# Mutating a minibinder against a Lentzea DinB family protein

The target is a DinB family protein from Lentzea, or possibly one domain of it. Its binding site combines a helical surface, bearing both aromatic and polar side chains, with loops rich in proline and other hydrophobic residues.

Target sequence: MTMELNDLLHELNDQRRTFRVTMRGLTAAEAVKRTTVSELTLGGLLKHLTWCERGWTHILTEQPLPPPGMLDFDQYTWTGNDFGELLASYDEAVRATDEAVRTASLDKLVPLPSAPWDQDPQPMSIRRIVLHLIRETAQHAGHADILRETLDGQSTTASLYE

Starting binder, 81 residues: GGYTDQELLTTVRDMIEGLQDVDFGDKIADERFEIIKAVFAKFEKAVKEGSPKAQALKEELQRAVFMFFMYANLQGIEWIQ

Computed backbone of the complex, before any changes:
Amino acid sequence: MTMELNDLLHELNDQRRTFRVTMRGLTAAEAVKRTTVSELTLGGLLKHLTWCERGWTHILTEQPLPPPGMLDFDQYTWTGNDFGELLASYDEAVRATDEAVRTASLDKLVPLPSAPWDQDPQPMSIRRIVLHLIRETAQHAGHADILRETLDGQSTTASLYE
Amino acid sequence: GGYTDQELLTTVRDMIEGLQDVDFGDKIADERFEIIKAVFAKFEKAVKEGSPKAQALKEELQRAVFMFFMYANLQGIEWIQ
Repeated sequence: MTMELNDLLHELNDQRRTFRVTMRGLTAAEAVKRTTVSELTLGGLLKHLTWCERGWTHILTEQPLPPPGMLDFDQYTWTGNDFGELLASYDEAVRATDEAVRTASLDKLVPLPSAPWDQDPQPMSIRRIVLHLIRETAQHAGHADILRETLDGQSTTASLYE
Repeated sequence: GGYTDQELLTTVRDMIEGLQDVDFGDKIADERFEIIKAVFAKFEKAVKEGSPKAQALKEELQRAVFMFFMYANLQGIEWIQ
């Protein structure tokens, strides 16, 4: 594994850890609460980032889209009863992405599948996909920080040292 | 009752074209996604009534909707509603 790949995965995992601690000790009832003026919930963010990890991993490994079970129109809304199952899905999706990225070249170009509005999309480097996942995870970790602090006062800094 | 294969094909084409017209990054597609949800309910009914083309067309629409969200995601557009 190159130094660049190791650095990128290190940063991605730092953002995943920061995001993941906002979910520590959260109940299913708390995960569906709207705590700000936004419609975002902690459960919705966890569902969305799971969706992102799975979707982009299928793209970088050139697997058929959509991934099985990923046809939910409400990717930002989680209404399930089993929050532990949602957490496990996120953790598994993260593991699958790491396995796929560790065996790939950052310079490798992967095709984006065609869509009705883009019949010949430009391919993406695996580097760009990893950078995109870093951006997604960091942005939503920031959202989750505010949602969690508003919910019960728990700060991400304090949670990282528990 | 059920839907003819031509009615299903026309519906799929209309929904996919509607996704092409969606302006990414605004409060855009609430109306269009409600229509798409209603169309999926029609597909579910037609699939239960044994239409093999309904299943294939449903899958095509599902893929197009997924790709719409992936392209929005790549552009940094958050679909929150």

At the start, the binder's third helix lies against target W51 and W56 and reaches target H132 and E136. The binder also meets two target loops, one carrying L71 and F73, the other P113, P116 and W117.

All structures and binding effects described here are computed, with nothing measured. Each candidate is made from the baseline, the best design so far, and compared with it.

## Candidate 1: M70→Y

With M70→Y, computed binding goes down, and the starting design remains the baseline. Binder M70, on helix 3, rests against target W51, G55 and W56. The tyrosine variant cannot be placed reliably, so its contacts are unknown. A flexible methionine may fit between the tryptophans in a way that a rigid ring cannot.

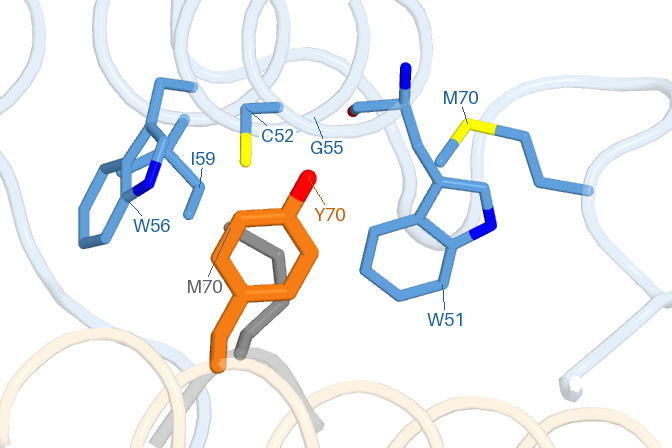
Binder M70→Y, with the old side chain gray, the new one orange, and target residues including W51, G55 and W56 blue. Dashes in these pictures mark polar contacts in a single prediction; the text counts only contacts that most of the models share.

## Candidate 2: R63→N and F68→M

Together, R63→N and F68→M send computed binding sharply up, and both enter the baseline. On helix 3, binder R63 only grazes target L65 and P66, whereas N63 sits against target P113. Binder position 68 touches target W117 with either side chain.

The whole binder shifts. Its Y3 and T11 reach target L71 and its M15 reaches target F73, while its I16, Q20 and F33 lose packing contacts. The gain may come from this new seating, but neither mutation can be credited alone.

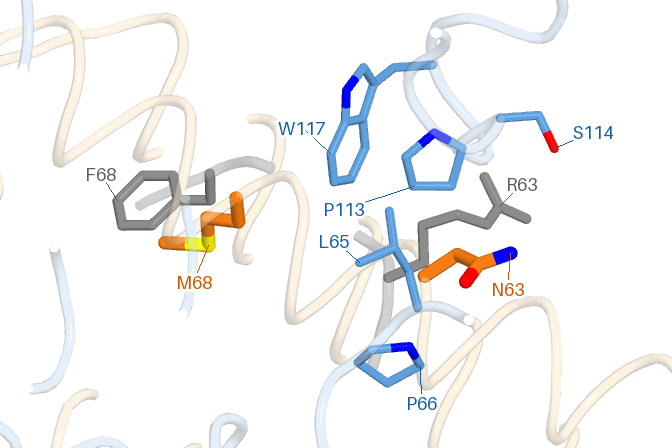
Binder R63→N and F68→M near target L65, P66, P113 and W117, with the old binder laid onto the new pose.

## Candidate 3: I35→V, N63→R and F69→Y

Computed binding falls steeply with I35→V, N63→R and F69→Y, so none is kept. Binder I35, on helix 2, lies against target P116 and W117, while the shorter valine finds no lasting contact. Binder R63 gives up target P113 and merely brushes L65 and P66.

On helix 3, the ring at binder position 69 leaves target W51, L71, D72 and F73 for Q75 and Y76 as the pose shifts. Weaker packing on both loops could explain the fall, though the three effects cannot be separated.

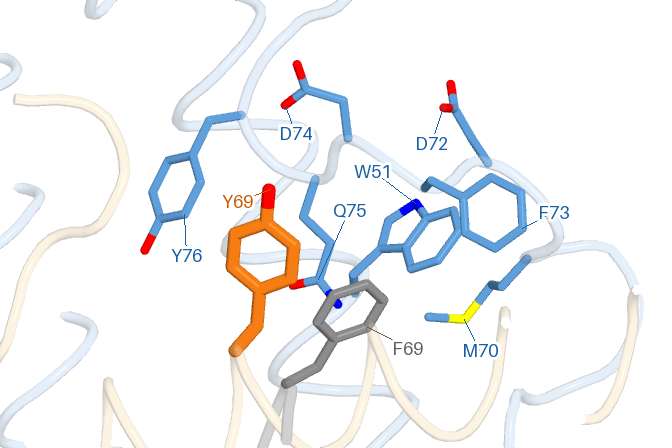
Binder F69→Y among target W51, F73, Q75 and Y76.

## Candidate 4: M15→A, N63→R and F69→Y

Combining M15→A, N63→R and F69→Y raises computed binding, making this the new baseline. Binder A15, on helix 1, still touches target F73 despite its smaller size. Binder R63 keeps the contact with target P113 and adds hydrogen bonds to target S114, including its backbone, a role suited to arginine's long reach and donor groups. Binder Y69 lies against target W51, M70 and Q75.

Candidate 3 shares two of these mutations, so the contrast lies in keeping binder I35, shrinking binder M15, or both. The same substitutions can make quite different contacts in different company.

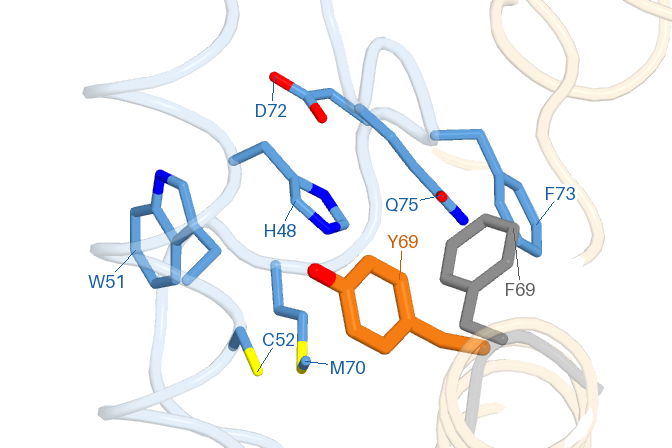
Binder F69→Y beside target W51, M70, F73 and Q75.

## Candidate 5: I36→F and F66→I

The pair I36→F and F66→I lowers computed binding greatly and is dropped. Binder F66, on helix 3, spans target G55, H58 and I59, loop residues around P66, and P113. Isoleucine retains only target L65, P66 and M70. On helix 2, binder I36 sits against target W117, which the larger F36 hardly meets. Both positions lose packing, suggesting that shape matters even when a side chain stays hydrophobic.

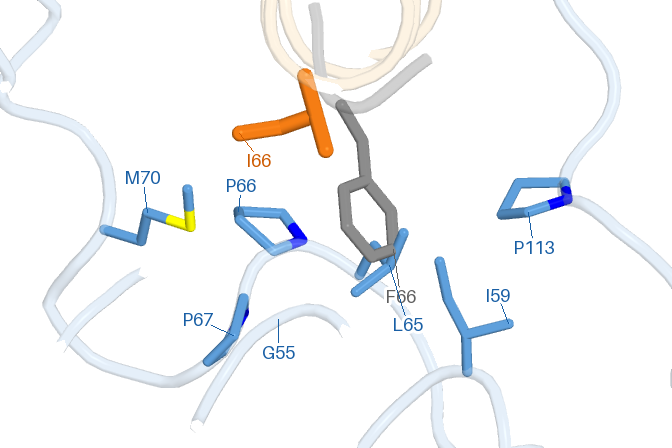
Binder F66→I with target G55, I59, L65, P66, M70 and P113.

## Candidate 6: L8→I and L19→N

Computed binding declines with L8→I and L19→N, and the baseline stands. Both lie on helix 1. Binder position 8 only skims target L71 before and after, and position 19 stays against target F73. Polar asparagine is probably a poorer partner than leucine for that aromatic ring, although the change at position 8 may also contribute.

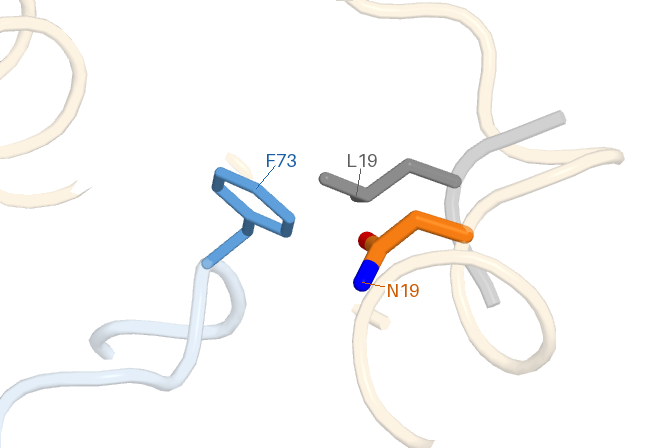
Binder L19→N next to target F73.

## Candidate 7: A64→V

A64→V alone drives computed binding far down, so alanine stays. Binder A64, on helix 3, nestles against target P116 and W117, but valine keeps only P116. Farther away, binder Y3 loses its hydrogen bond to the backbone of target G69, and binder T11 leaves target L71. The likely reason is crowding: a branched side chain in this close approach could disturb the fit elsewhere.

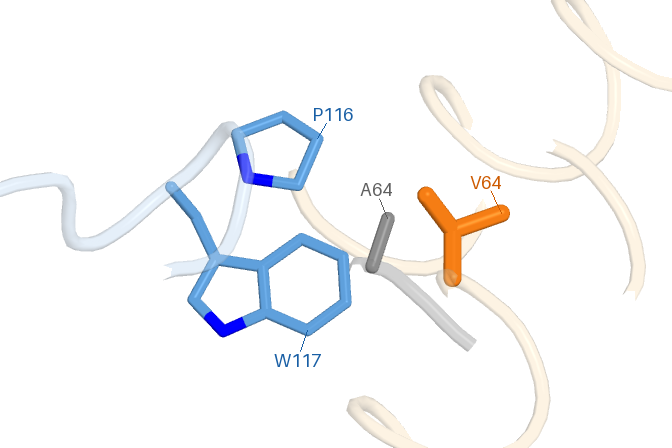
Binder A64→V facing target P116 and W117.

## Candidate 8: R32→Y, N73→M and E78→D

With R32→Y, N73→M and E78→D, computed binding drops, and all three are set aside. Binder N73, on helix 3, hydrogen-bonds to target W56, H132 and E136. Methionine loses those bonds and touches target C52, while the bond from its backbone to target R135 survives.

Binder position 32, on helix 2, still meets target W117, and binder loop position 78 still meets target Y76. The lost polar bonds are a plausible cause, but this candidate does not isolate them.

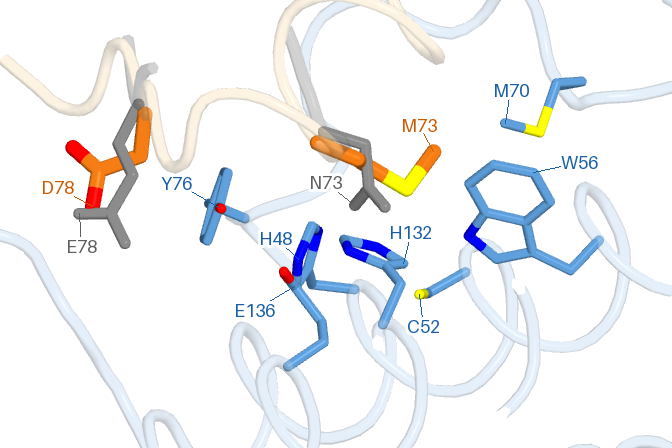
Binder N73→M and E78→D with target C52, W56, Y76, H132 and E136.

## Candidate 9: N73→L

Computed binding plunges with N73→L, and the baseline keeps asparagine. Binder L73 presses against target C52 and E136, and its backbone still bonds to target R135. The hydrogen bonds to target W56, H132 and E136 disappear. Leucine resembles asparagine in shape but lacks its amide, so this single mutation suggests that the patch needs a polar partner. The methionine in candidate 8 fits that reading.

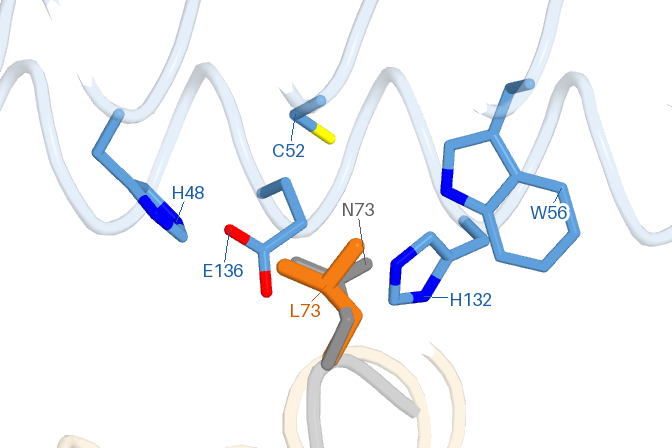
Binder N73→L among target C52, W56, H132 and E136.

## Candidate 10: M68→F

M68→F takes computed binding up and joins the baseline. In the preceding baseline, binder M68 touches target F73 and has lost target W117. Phenylalanine, the starting residue here, regains W117, and its ring probably suits the broad face of tryptophan. Binder Y3 also gains packing against target P68 and a hydrogen bond to the backbone of target L71, so some benefit may be indirect.

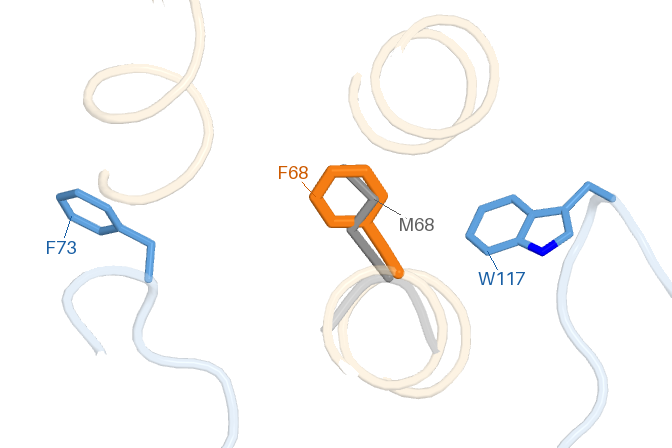
Binder M68→F with target F73 and W117.

## Candidate 11: G18→M

After G18→M, computed binding goes down by a large margin, so glycine is retained. Binder G18, on helix 1, lies at the fringe of target F73, and methionine makes no consistent target contact. The pose shifts, and binder Y3 loses its hydrogen bonds to the backbone of target G69 and L71. Local contacts do not explain the result, though added bulk might alter how the binder's own helices fit together.

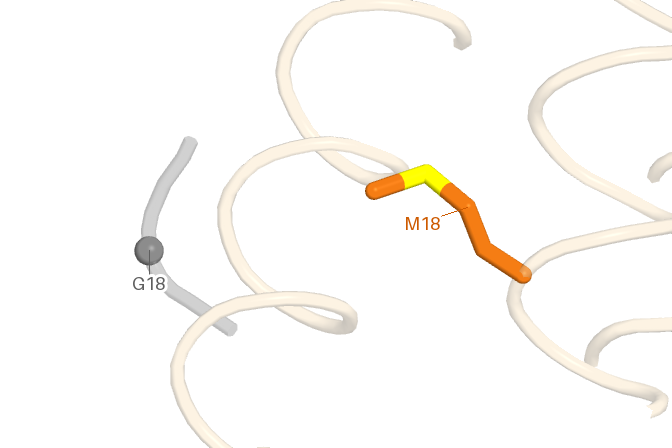
Binder G18→M, with the old binder laid onto the new pose and no target residue near enough to draw.

## Candidate 12: Y3→Q and E78→Y

Y3→Q with E78→Y reduces computed binding, and neither is carried forward. Binder Y3, in the N-terminal loop, lies against target P67, P68 and L71 and hydrogen-bonds to the backbone of target G69 and L71. Glutamine holds none of these contacts. Binder Y78 adds packing against target L40 and stays beside target Y76, but loses the hydrogen bond that glutamate makes to it. Either loss could matter, with the more extensive one at binder position 3.

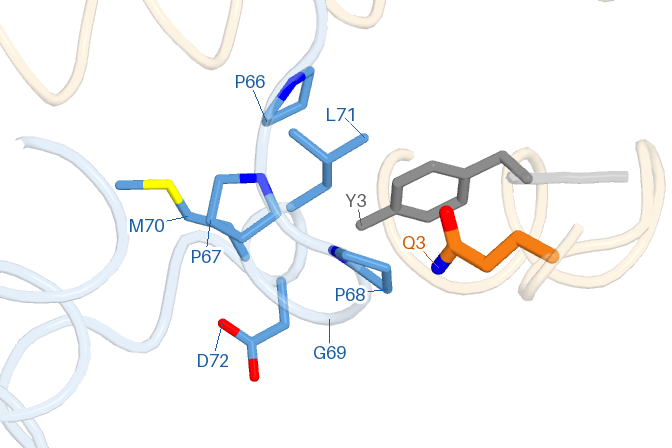
Binder Y3→Q along target P67, P68, G69 and L71.

## Candidate 13: R63→L

Computed binding goes down with R63→L, leaving the baseline unchanged. Binder L63 touches target L65 and P113, but its hydrocarbon side chain cannot replace arginine's hydrogen bonds to target S114. Binder Y3 also loses its bonds to the target backbone. Arginine seems useful when the pose lets it reach target S114, which it does not do at the start or in candidate 3.

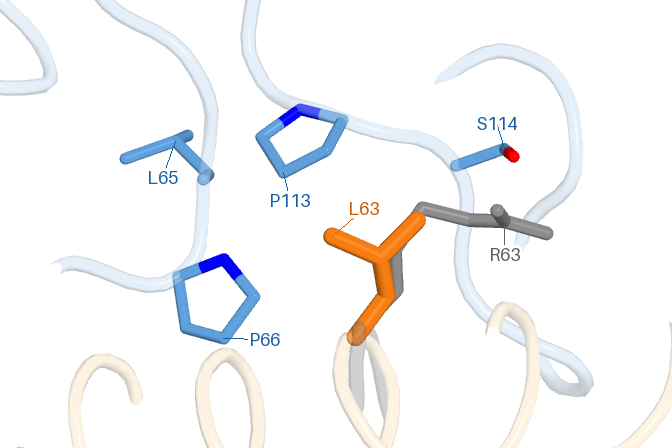
Binder R63→L near target L65, P66, P113 and S114.

## Candidate 14: R32→K

The mutation R32→K lowers computed binding and is not kept. Both binder side chains are positively charged and both rest against target W117, so the local contacts offer no clear explanation. Arginine's flat guanidinium group may stack better on tryptophan. Elsewhere, binder Y3 loses target P68 and binder E59 loses target L65.

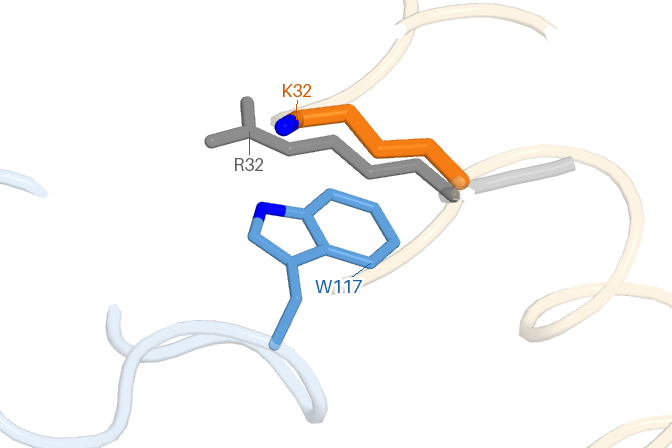
Binder R32→K beside target W117.

## Candidate 15: D14→N and M67→A

With D14→N and M67→A, computed binding decreases, and the baseline holds. Binder D14, on helix 1, scarcely reaches target F73, and asparagine has no stable contact. Binder M67, on helix 3, covers target L112 and P113, while alanine meets target P113 and W117. Removing methionine's long hydrophobic side chain may leave space unfilled, but the loss of charge at binder position 14 cannot be ruled out as a cause.

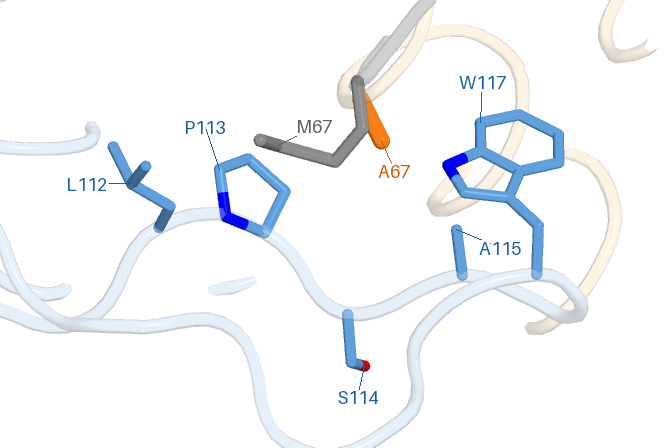
Binder M67→A with target L112, P113 and W117.

## Candidate 16: V65→P

V65→P brings computed binding sharply down and is discarded. Binder V65 touches target L71 from within helix 3. The proline variant yields no trustworthy bound arrangement. Proline lacks the backbone NH needed for helical hydrogen bonding, so it probably distorts the helix that supplies most of the interface.

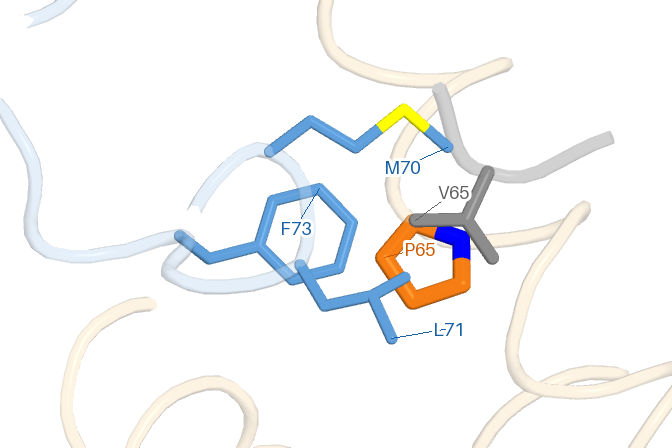
Binder V65→P near target M70, L71 and F73.

## The final design

Candidate 10 is the best overall, with a confidently predicted interface and computed binding far above the start. Because binder positions 63 and 68 return to their original residues, its only net mutations are M15→A and F69→Y. Neither is tested alone.

Final sequence: GGYTDQELLTTVRDAIEGLQDVDFGDKIADERFEIIKAVFAKFEKAVKEGSPKAQALKEELQRAVFMFYMYANLQGIEWIQ

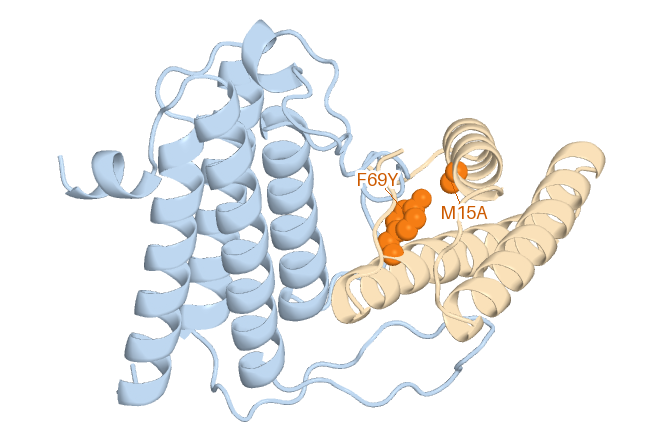
The final complex, with the target pale blue, the binder pale orange, and the side chains changed by M15→A and F69→Y as orange spheres.

## What this target wants from a binder

The predictions favor an unbroken helix 3 with well-fitted hydrophobic side chains. Binder F66 bridges the target's helical surface and loops, flexible binder M70 lies against target W51 and W56, and binder M67 covers target L112 and P113. Around target W117, they favor a small residue at binder position 64, an aromatic ring at 68 and arginine at 32, with I35 and I36 alongside.

They also favor specific polar partners, most clearly binder N73 for target W56, H132 and E136, and binder R63 for target S114. Binder Y3 and Y69 combine ring packing with hydrogen bonds to the target backbone around L71, while binder A15 and L19 meet target F73. Support for these last four comes only from combined mutations.

The predictions argue against added bulk at binder positions 18 and 64, proline at 65, tyrosine at 70, and hydrophobic replacements for the hydrogen-bonding side chains at 63 and 73.